# Reviewing a minibinder for a halobacterial PadR regulator

A tyrosine on one of the target's helices was the landmark of this site, with a histidine nearby and an arginine-bearing strand alongside. The target was a PadR family transcriptional regulator from Halobacteria, possibly a single domain of it, and the binder was a helical miniprotein of 93 residues. All structures and outcomes here came from computation, with no experimental measurement.

Target sequence: MATFTGFQRDQLMVIAGLDNPSGQALKEDLEKEYDSEINHGRLYPNLDTLVYSGFVEKGTIDRRTNSHQITEEGRSALTDHLEWEQQYF

Starting binder: SEAARKMIEALKELAEVAREAIKAQEEGSESEEVYFFELKYGLEYVQDKYSGLANALPDSAWAVFKSAKENTDKRNFKEALEALEKFIKILEQ

A model of the two together, with the target as the first chain:
């Protein structure tokens, strides 16, 4: 059973969909969905937890831009959660 | 440029956080942890928010910013502050 919060689930979903986003790209997409600002003090610690848990791998694009890629473990955990949600729709 | 000015302003605020981290560390204060995370994630934010400017910099300038991040991760706050102040001066030129 995967352990992540609702905010972390939303981060994981956006990361999977945007294909290697930076933290700023992730933040901007979530802010659009939430229609409110997300403080970097909320964004980055939760993102770091996903990295520590093995659900997200951090890398770099063009050597100076952080990027984030969903792992196989992260994709499996997200898929399991989405399948659980599907039972009610 | 406007982006450079905003980035410099943000970095100067993080330099003050680094000064507080140094003081807390020297005092053995529990507040060191608060300042550590504020500095760590503030640097991540600045890198991501101003990535366009970051990508335009020479490798030598970028190495200084990376040094600030690396020293922060090791809780070498004096070295992080020195690197941060040097990077600010590079941007001001």
């Amino acid at each position: 059973m995967a352990t992540f919060t609702g905010f972390q689930r939303d981060q994981l979903m956006v990361i999977a969909g945007l294909d290697n986003p930076s933290g700023q790209a992730l933040k901007e997409d979530l802010e659009k969905e939430y229609d409110s600002e997300i403080n970097h003090g909320r964004l980055y610690p939760n993102l770091d937890t996903l990295v520590y848990s093995g659900f997200v791998e951090k890398g770099t694009i063009d050597r100076r831009t952080n990027s984030h890629q969903i792992t196989e473990e992260g994709r499996s955990a997200l898929t399991d959660h989405l399948e659980w949600e599907q039972q009610y729709f | 440029s406007e982006a450079a000015r905003k980035m410099i302003e943000a970095l100067k605020e993080l330099a003050e956080v680094a000064r507080e981290a140094i003081k807390a560390q020297e005092e053995g204060s529990e507040s060191e942890e608060v300042y550590f995370f504020e500095l760590k994630y503030g640097l991540e934010y600045v890198q991501d928010k101003y990535s366009g400017l970051a990508n335009a910099l020479p490798d030598s300038a970028w190495a200084v910013f990376k040094s600030a991040k690396e020293n922060t991760d090791k809780r070498n706050f004096k070295e992080a502050l020195e690197a941060l102040e040097k990077f600010i001066k590079i941007l001001e030129q």

At the start, the binder's second helix lay across target Y44, while its third helix, the following loop and its fourth helix met the region around target R64. Each step mutated the baseline, meaning the best design so far, and was compared with it. All mutations below are in the binder.

## The central tyrosine and the neighboring strand

Step 1 was E44V. The glutamate had packed against target Y44, formed a salt bridge with target K58 and hydrogen-bonded to target N66. My read on the prediction was a gain in affinity, and E44V entered the baseline. Valine kept only the packing, which suggested that a compact nonpolar group suited the ring better than a flexible, charged one.

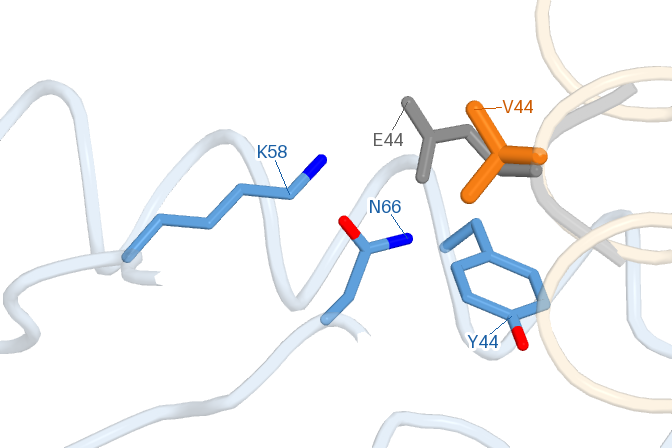
E44V beside target Y44, K58 and N66, with the old side chain gray, the new one orange and target residues blue. Only one of the repeated predictions is pictured each time, with dashes for its possible hydrogen bonds; the text follows the consensus of the predictions, so the two can differ.

Step 2 combined N55K and W62F. The asparagine had touched target D62 and hydrogen-bonded to target T65 and the R64 backbone; the tryptophan had rested on target R64. This variant was predicted to bind far worse. Lysine traded the hydrogen bonds for a salt bridge to target D62, and phenylalanine still met the arginine, though with a smaller ring. Either change could have been responsible.

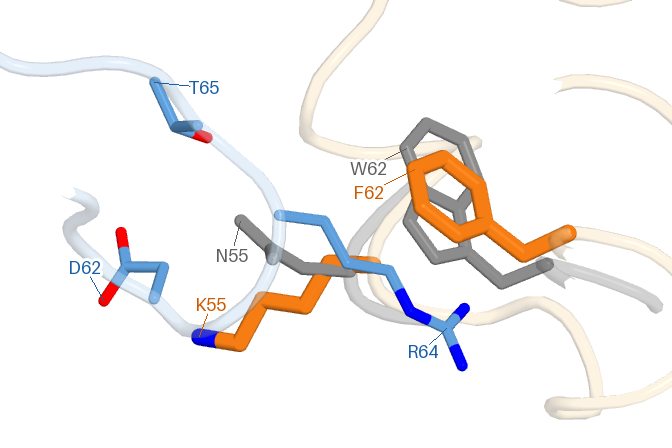
N55K and W62F near target D62, R64 and T65.

Step 3 paired D48Y with L57M. The aspartate had packed on target Y44 and hydrogen-bonded to it, to target N66 and to the target G23 backbone. The leucine's backbone had bonded to target R64. The modelled interface bound far worse, and no reliable placement emerged. A bulky ring plausibly could not replace the aspartate's polar network, although L57M was not tested separately.

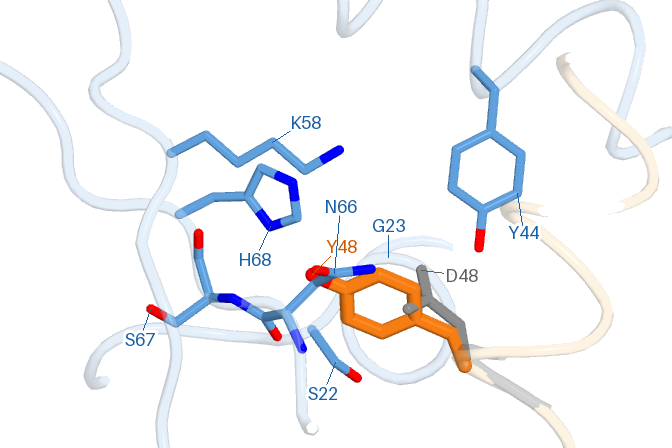
D48Y laid onto the earlier pose, near target G23, Y44 and N66.

Step 4 brought F37V, Y45S, L57V and K69Q. Binder Y45 had lain against target H40 and Y44, and L57 had its backbone bond to target R64; F37 and K69 had no lasting target contact. With these mutations the binder was expected to grip better, and all four were carried forward. Serine and V57 preserved their predecessors' contacts, V37 and Q69 stayed off the target, and binder K49 now reached target Q24. A smaller residue at 45 may have let the helix settle, but no mutation could be credited individually.

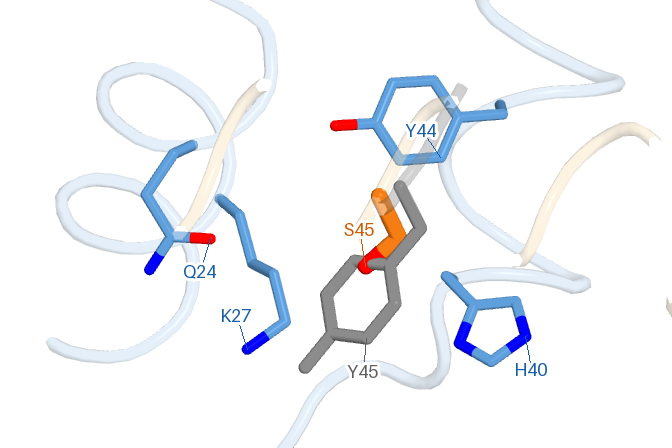
Y45S with target Q24, K27, H40 and Y44.

Step 5 tried N55K alone, replacing an asparagine that had hydrogen-bonded to target T65. I read the prediction as no real difference, so the baseline kept asparagine. The new salt bridge to target D62 apparently offset the lost bond. This pointed to W62F, or the combination, as the trouble in step 2, though the baseline had changed since then.

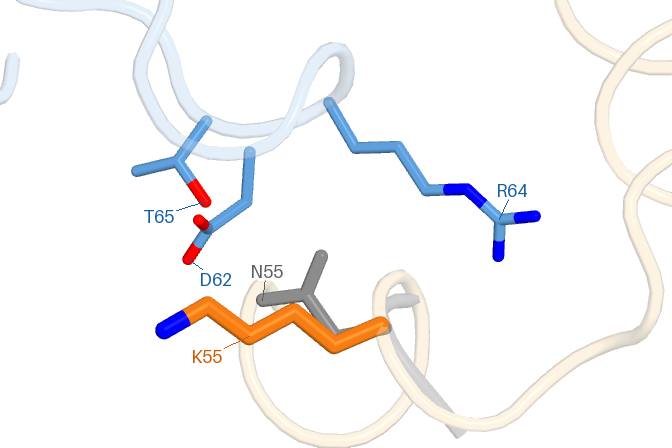
N55K with target D62, R64 and T65.

## The histidine and the arginine pair

Step 6 made E38H, S45L, S51T and D59W. Binder E38 had hydrogen-bonded to target H40, S45 had packed on target H40 and Y44, S51 had grazed target T65, and D59 had formed salt bridges with target R63 and R64. Predicted binding was far worse. Histidine lost steady contact, leucine retained only target H40, threonine packed on target T65, and tryptophan lay over target residues 62 to 64. Binder K49 and N55 also lost their contacts with target Q24 and T65, respectively. Added packing seemingly could not repay the missing polar interactions.

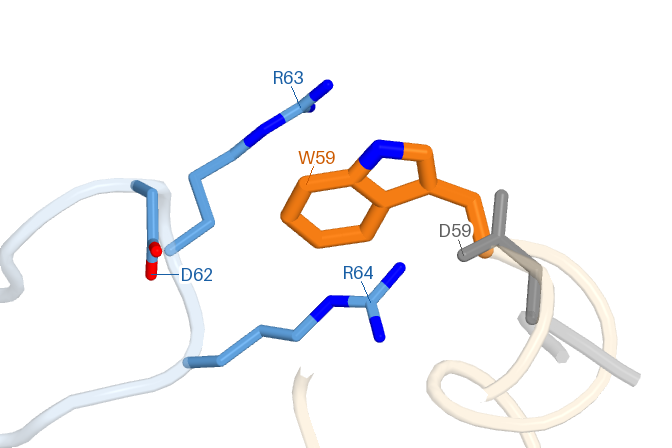
D59W against target D62, R63 and R64.

Step 7 joined K40S and D48R. The lysine had only brushed the target's own D48, whereas the binder's aspartate had held its network with target G23, Q24, Y44 and N66. For this variant the computed interface was far weaker, with no dependable pose. I suspected the arginine, which was much longer and reversed the charge, but K40S could not be cleared.

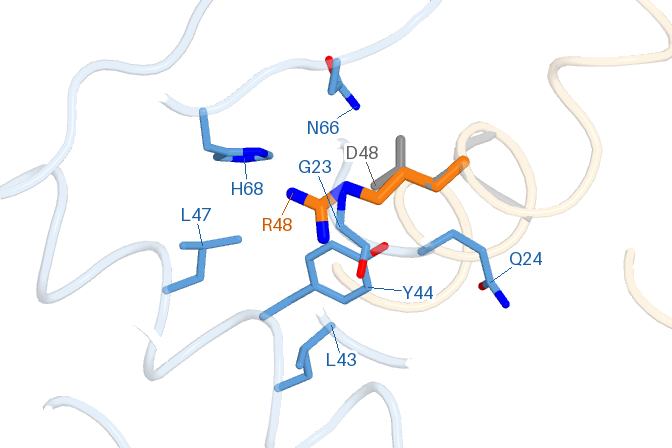
D48R laid onto the earlier pose, near target G23, Q24, Y44 and N66.

Step 8 was S51A, at a serine that had scarcely reached target T65. With it, the binder's predicted grip stayed about the same, and the baseline was unchanged. Alanine made equally marginal contact, so the hydroxyl probably contributed little.

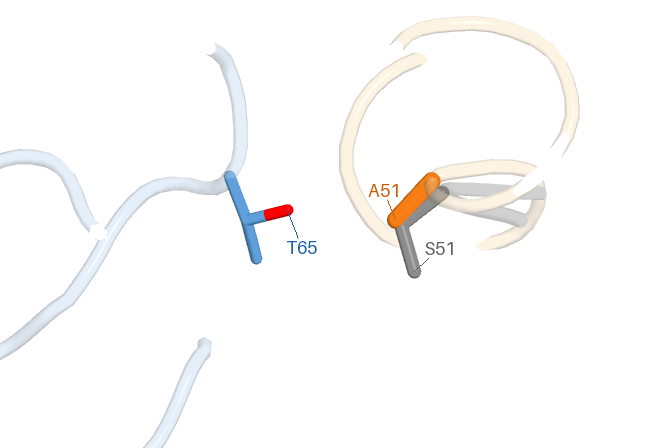
S51A beside target T65.

Step 9 was E38F, removing the glutamate hydrogen-bonded to target H40. My reading was a predicted loss in affinity. Phenylalanine packed on the histidine and bonded to it through the backbone, while binder N55 gained a backbone bond to target R63. Despite these additions, the histidine seemed to prefer an acidic partner to an aromatic one.

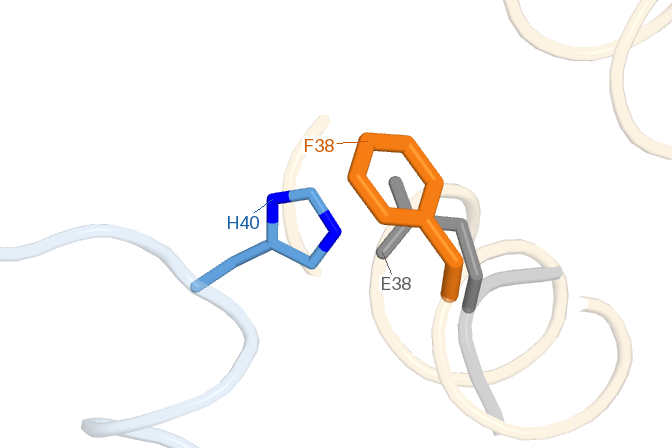
E38F beside target H40.

Step 10 coupled K49S and D59E. The lysine had packed on target Q24, and the aspartate had bridged target R63 and R64. The pair was predicted to bind worse. Serine hydrogen-bonded to target Q24 in place of packing, and glutamate paired only with target R64. Side-chain length may have mattered at either position, since even conserving the charge at 59 did not preserve its contacts.

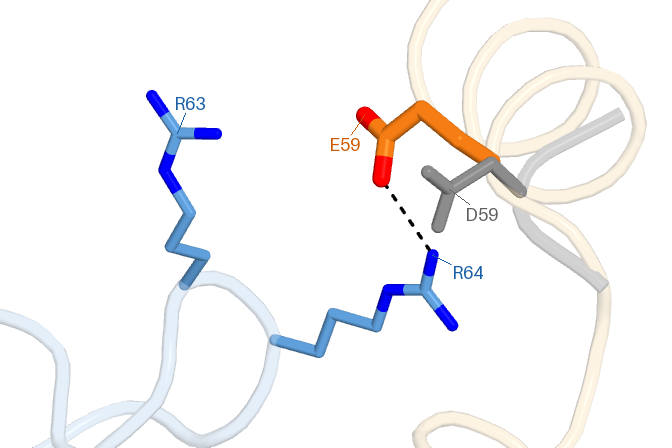
D59E with target R63 and R64.

Step 11 introduced E38D and A54I. The glutamate had hydrogen-bonded to target H40, and the alanine's backbone to target R64. The resulting interface bound better in the model, and both mutations joined the baseline. Aspartate kept the bond to the histidine and added a backbone one; isoleucine kept its backbone bond and added packing on the arginine. Each plausibly helped by extending an existing contact, but their shares were unresolved.

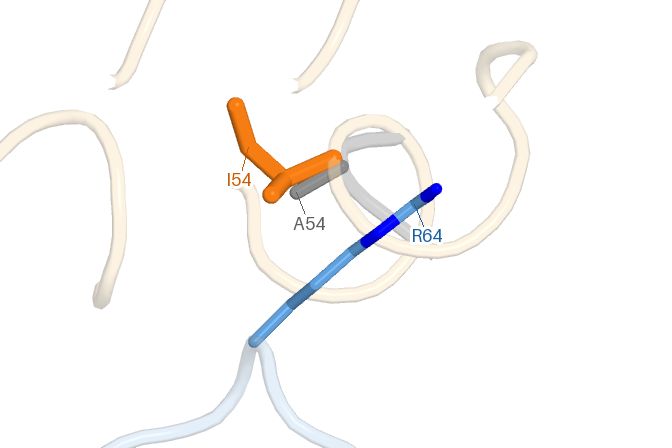
A54I beside target R64.

## The second helix and its polar contacts

Step 12 comprised V44I, S45W, D48A and A56P. Binder V44 had packed on target Y44, S45 on target H40 and Y44, and A56 had skimmed target R64. Binder D48 had engaged target G23, Q24, Y44 and N66. The expected grip was far worse, and the binder could not be placed with confidence. Losing the carboxylate, crowding the tyrosine and putting proline in a helix were all possible causes.

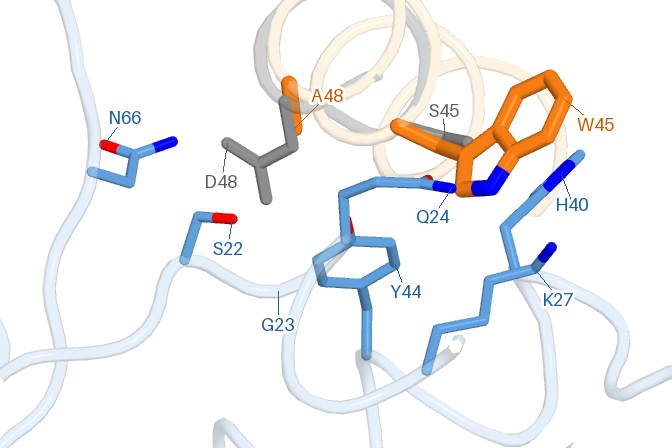
D48A and S45W laid onto the earlier pose, near target G23, Q24, H40, Y44 and N66.

Step 13 made D38A, V44A, D48S and K49H. The old residues had supplied, in order, the bonds to target H40, packing on target Y44, the central polar network and packing on target Q24. I read the prediction as a large loss in affinity. Binder A38 lost steady contact, A44 still met the tyrosine, and S48 bonded only to the target Q24 backbone. Binder H49 packed on and bonded to that glutamine, and N55 picked up target D62. These gains probably fell short of replacing the two aspartates.

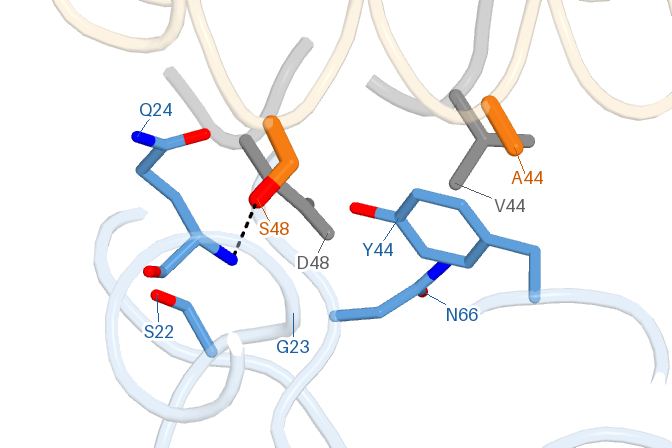
D48S and V44A near target G23, Q24, Y44 and N66.

Step 14 combined D38E, V44P, S51R and D59N. Binder D38 had bonded to target H40, V44 had packed on target Y44, S51 had grazed target T65, and D59 had bridged the arginines. This variant bound far worse in the prediction. Glutamate lost the backbone bond, proline hardly reached the tyrosine, arginine packed on target T65, and asparagine managed only hydrogen bonding to target R64. Binder D48 also let go of target N66. Proline may have distorted the helix, and neutralizing position 59 may have added to the cost.

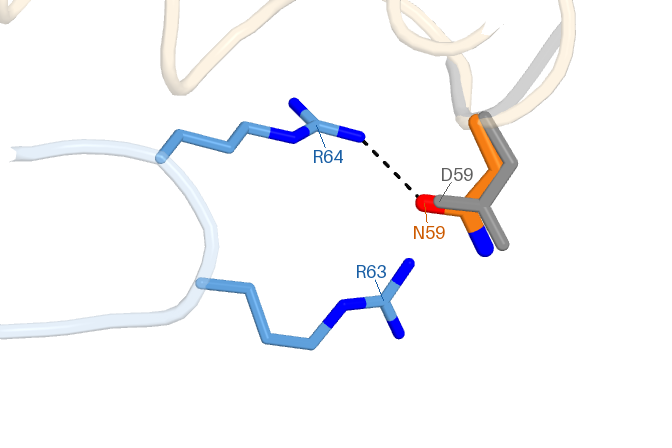
D59N with target R63 and R64.

Step 15 paired Q47K and K49T. The glutamine had hydrogen-bonded to the target R64 backbone, and the lysine had packed on target Q24. The modelled interface was far weaker. Binder K47 kept the backbone bond and T49 hydrogen-bonded to target Q24, but D48 between them lost target Q24 and N66. Changing the aspartate's neighbors may therefore have been enough to unsettle it.

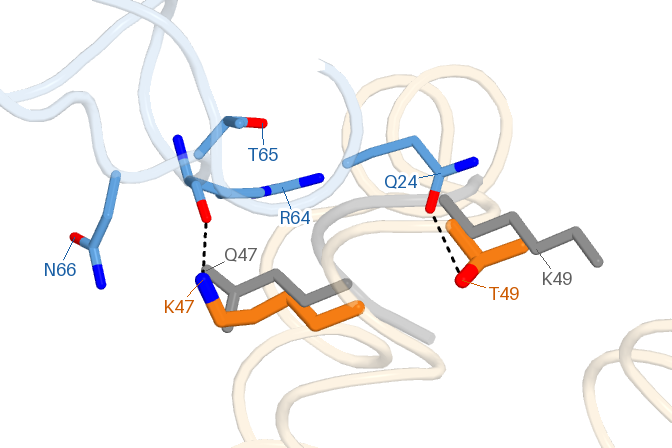
Q47K and K49T with target Q24, R64, T65 and N66.

## The backbone contacts around the arginine

Step 16 applied G42S, D48Y, V57P and P58I. Binder G42 and P58 had lightly touched target H40 and R64, respectively; D48 had held its network, and V57 its backbone bond to target R64. With these changes the predicted grip was far worse, and no trustworthy pose was found. Tyrosine again removed the central carboxylate, while moving the proline may have reshaped the loop.

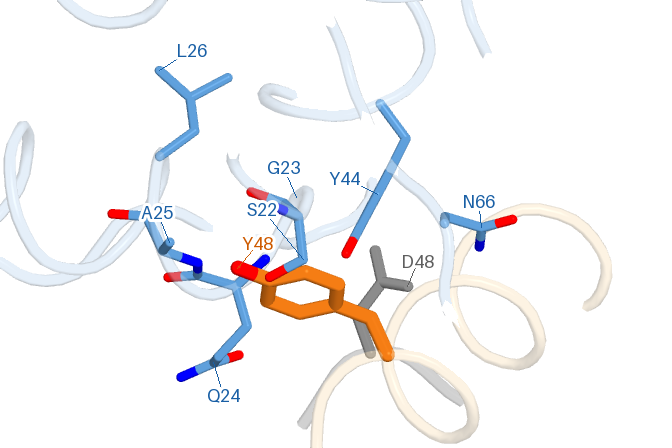
D48Y laid onto the earlier pose, near target G23, Q24, Y44 and N66.

Step 17 was I54D. The isoleucine had packed on target R64 and bonded to it through the backbone. My read was a large predicted loss in affinity. Aspartate made no steady contact, although an arginine might have seemed its natural partner. Binder N55 lost its bonds to target R64 and T65, and D48 lost target Q24, while S51 gained contacts with target R64 and T65. Since alanine and isoleucine had both held the backbone bond, this spot appeared to need a nonpolar side chain.

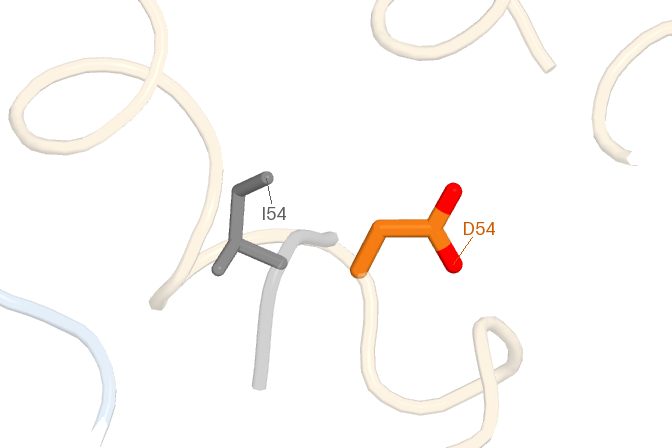
I54D with the old binder laid onto the new pose, where no target residue is close enough to be drawn.

## What the target wanted

The best design came from step 11 and carried F37V, E38D, E44V, Y45S, A54I, L57V and K69Q. It was predicted to bind far better than the start, with a confidently modelled interface.

Final binder: SEAARKMIEALKELAEVAREAIKAQEEGSESEEVYFVDLKYGLVSVQDKYSGLINAVPDSAWAVFKSAQENTDKRNFKEALEALEKFIKILEQ

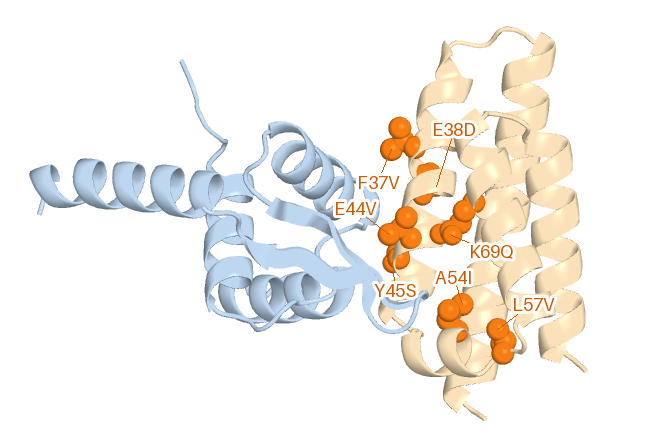
The final complex, with the target pale blue, the binder pale orange and side chains that differ from the start as orange spheres.

Around target Y44, the predictions favored binder D48, bonded to that tyrosine, target N66 and the target G23 backbone. Every variant replacing it fared far worse, though each also carried other mutations. Compact V44 and S45 suited the ring's surroundings, and binder K49 packed on target Q24. Binder Y41, never varied, covered target Y44, P45 and D48. Target H40 was best served by an acid at binder position 38, aspartate in the best design.

Around target R64, the predictions favored backbone-mediated bonds involving binder Q47, I54, N55 and V57, packing from I54 and W62, and D59 bridging target R63 and R64. Binder position 51 tolerated alanine, and 55 tolerated lysine. The calculations argued most directly against aspartate at 54 and phenylalanine at 38. Less directly, they discouraged replacing binder D48 or its immediate neighbors, altering D59, shrinking W62, and adding prolines to the interface helices.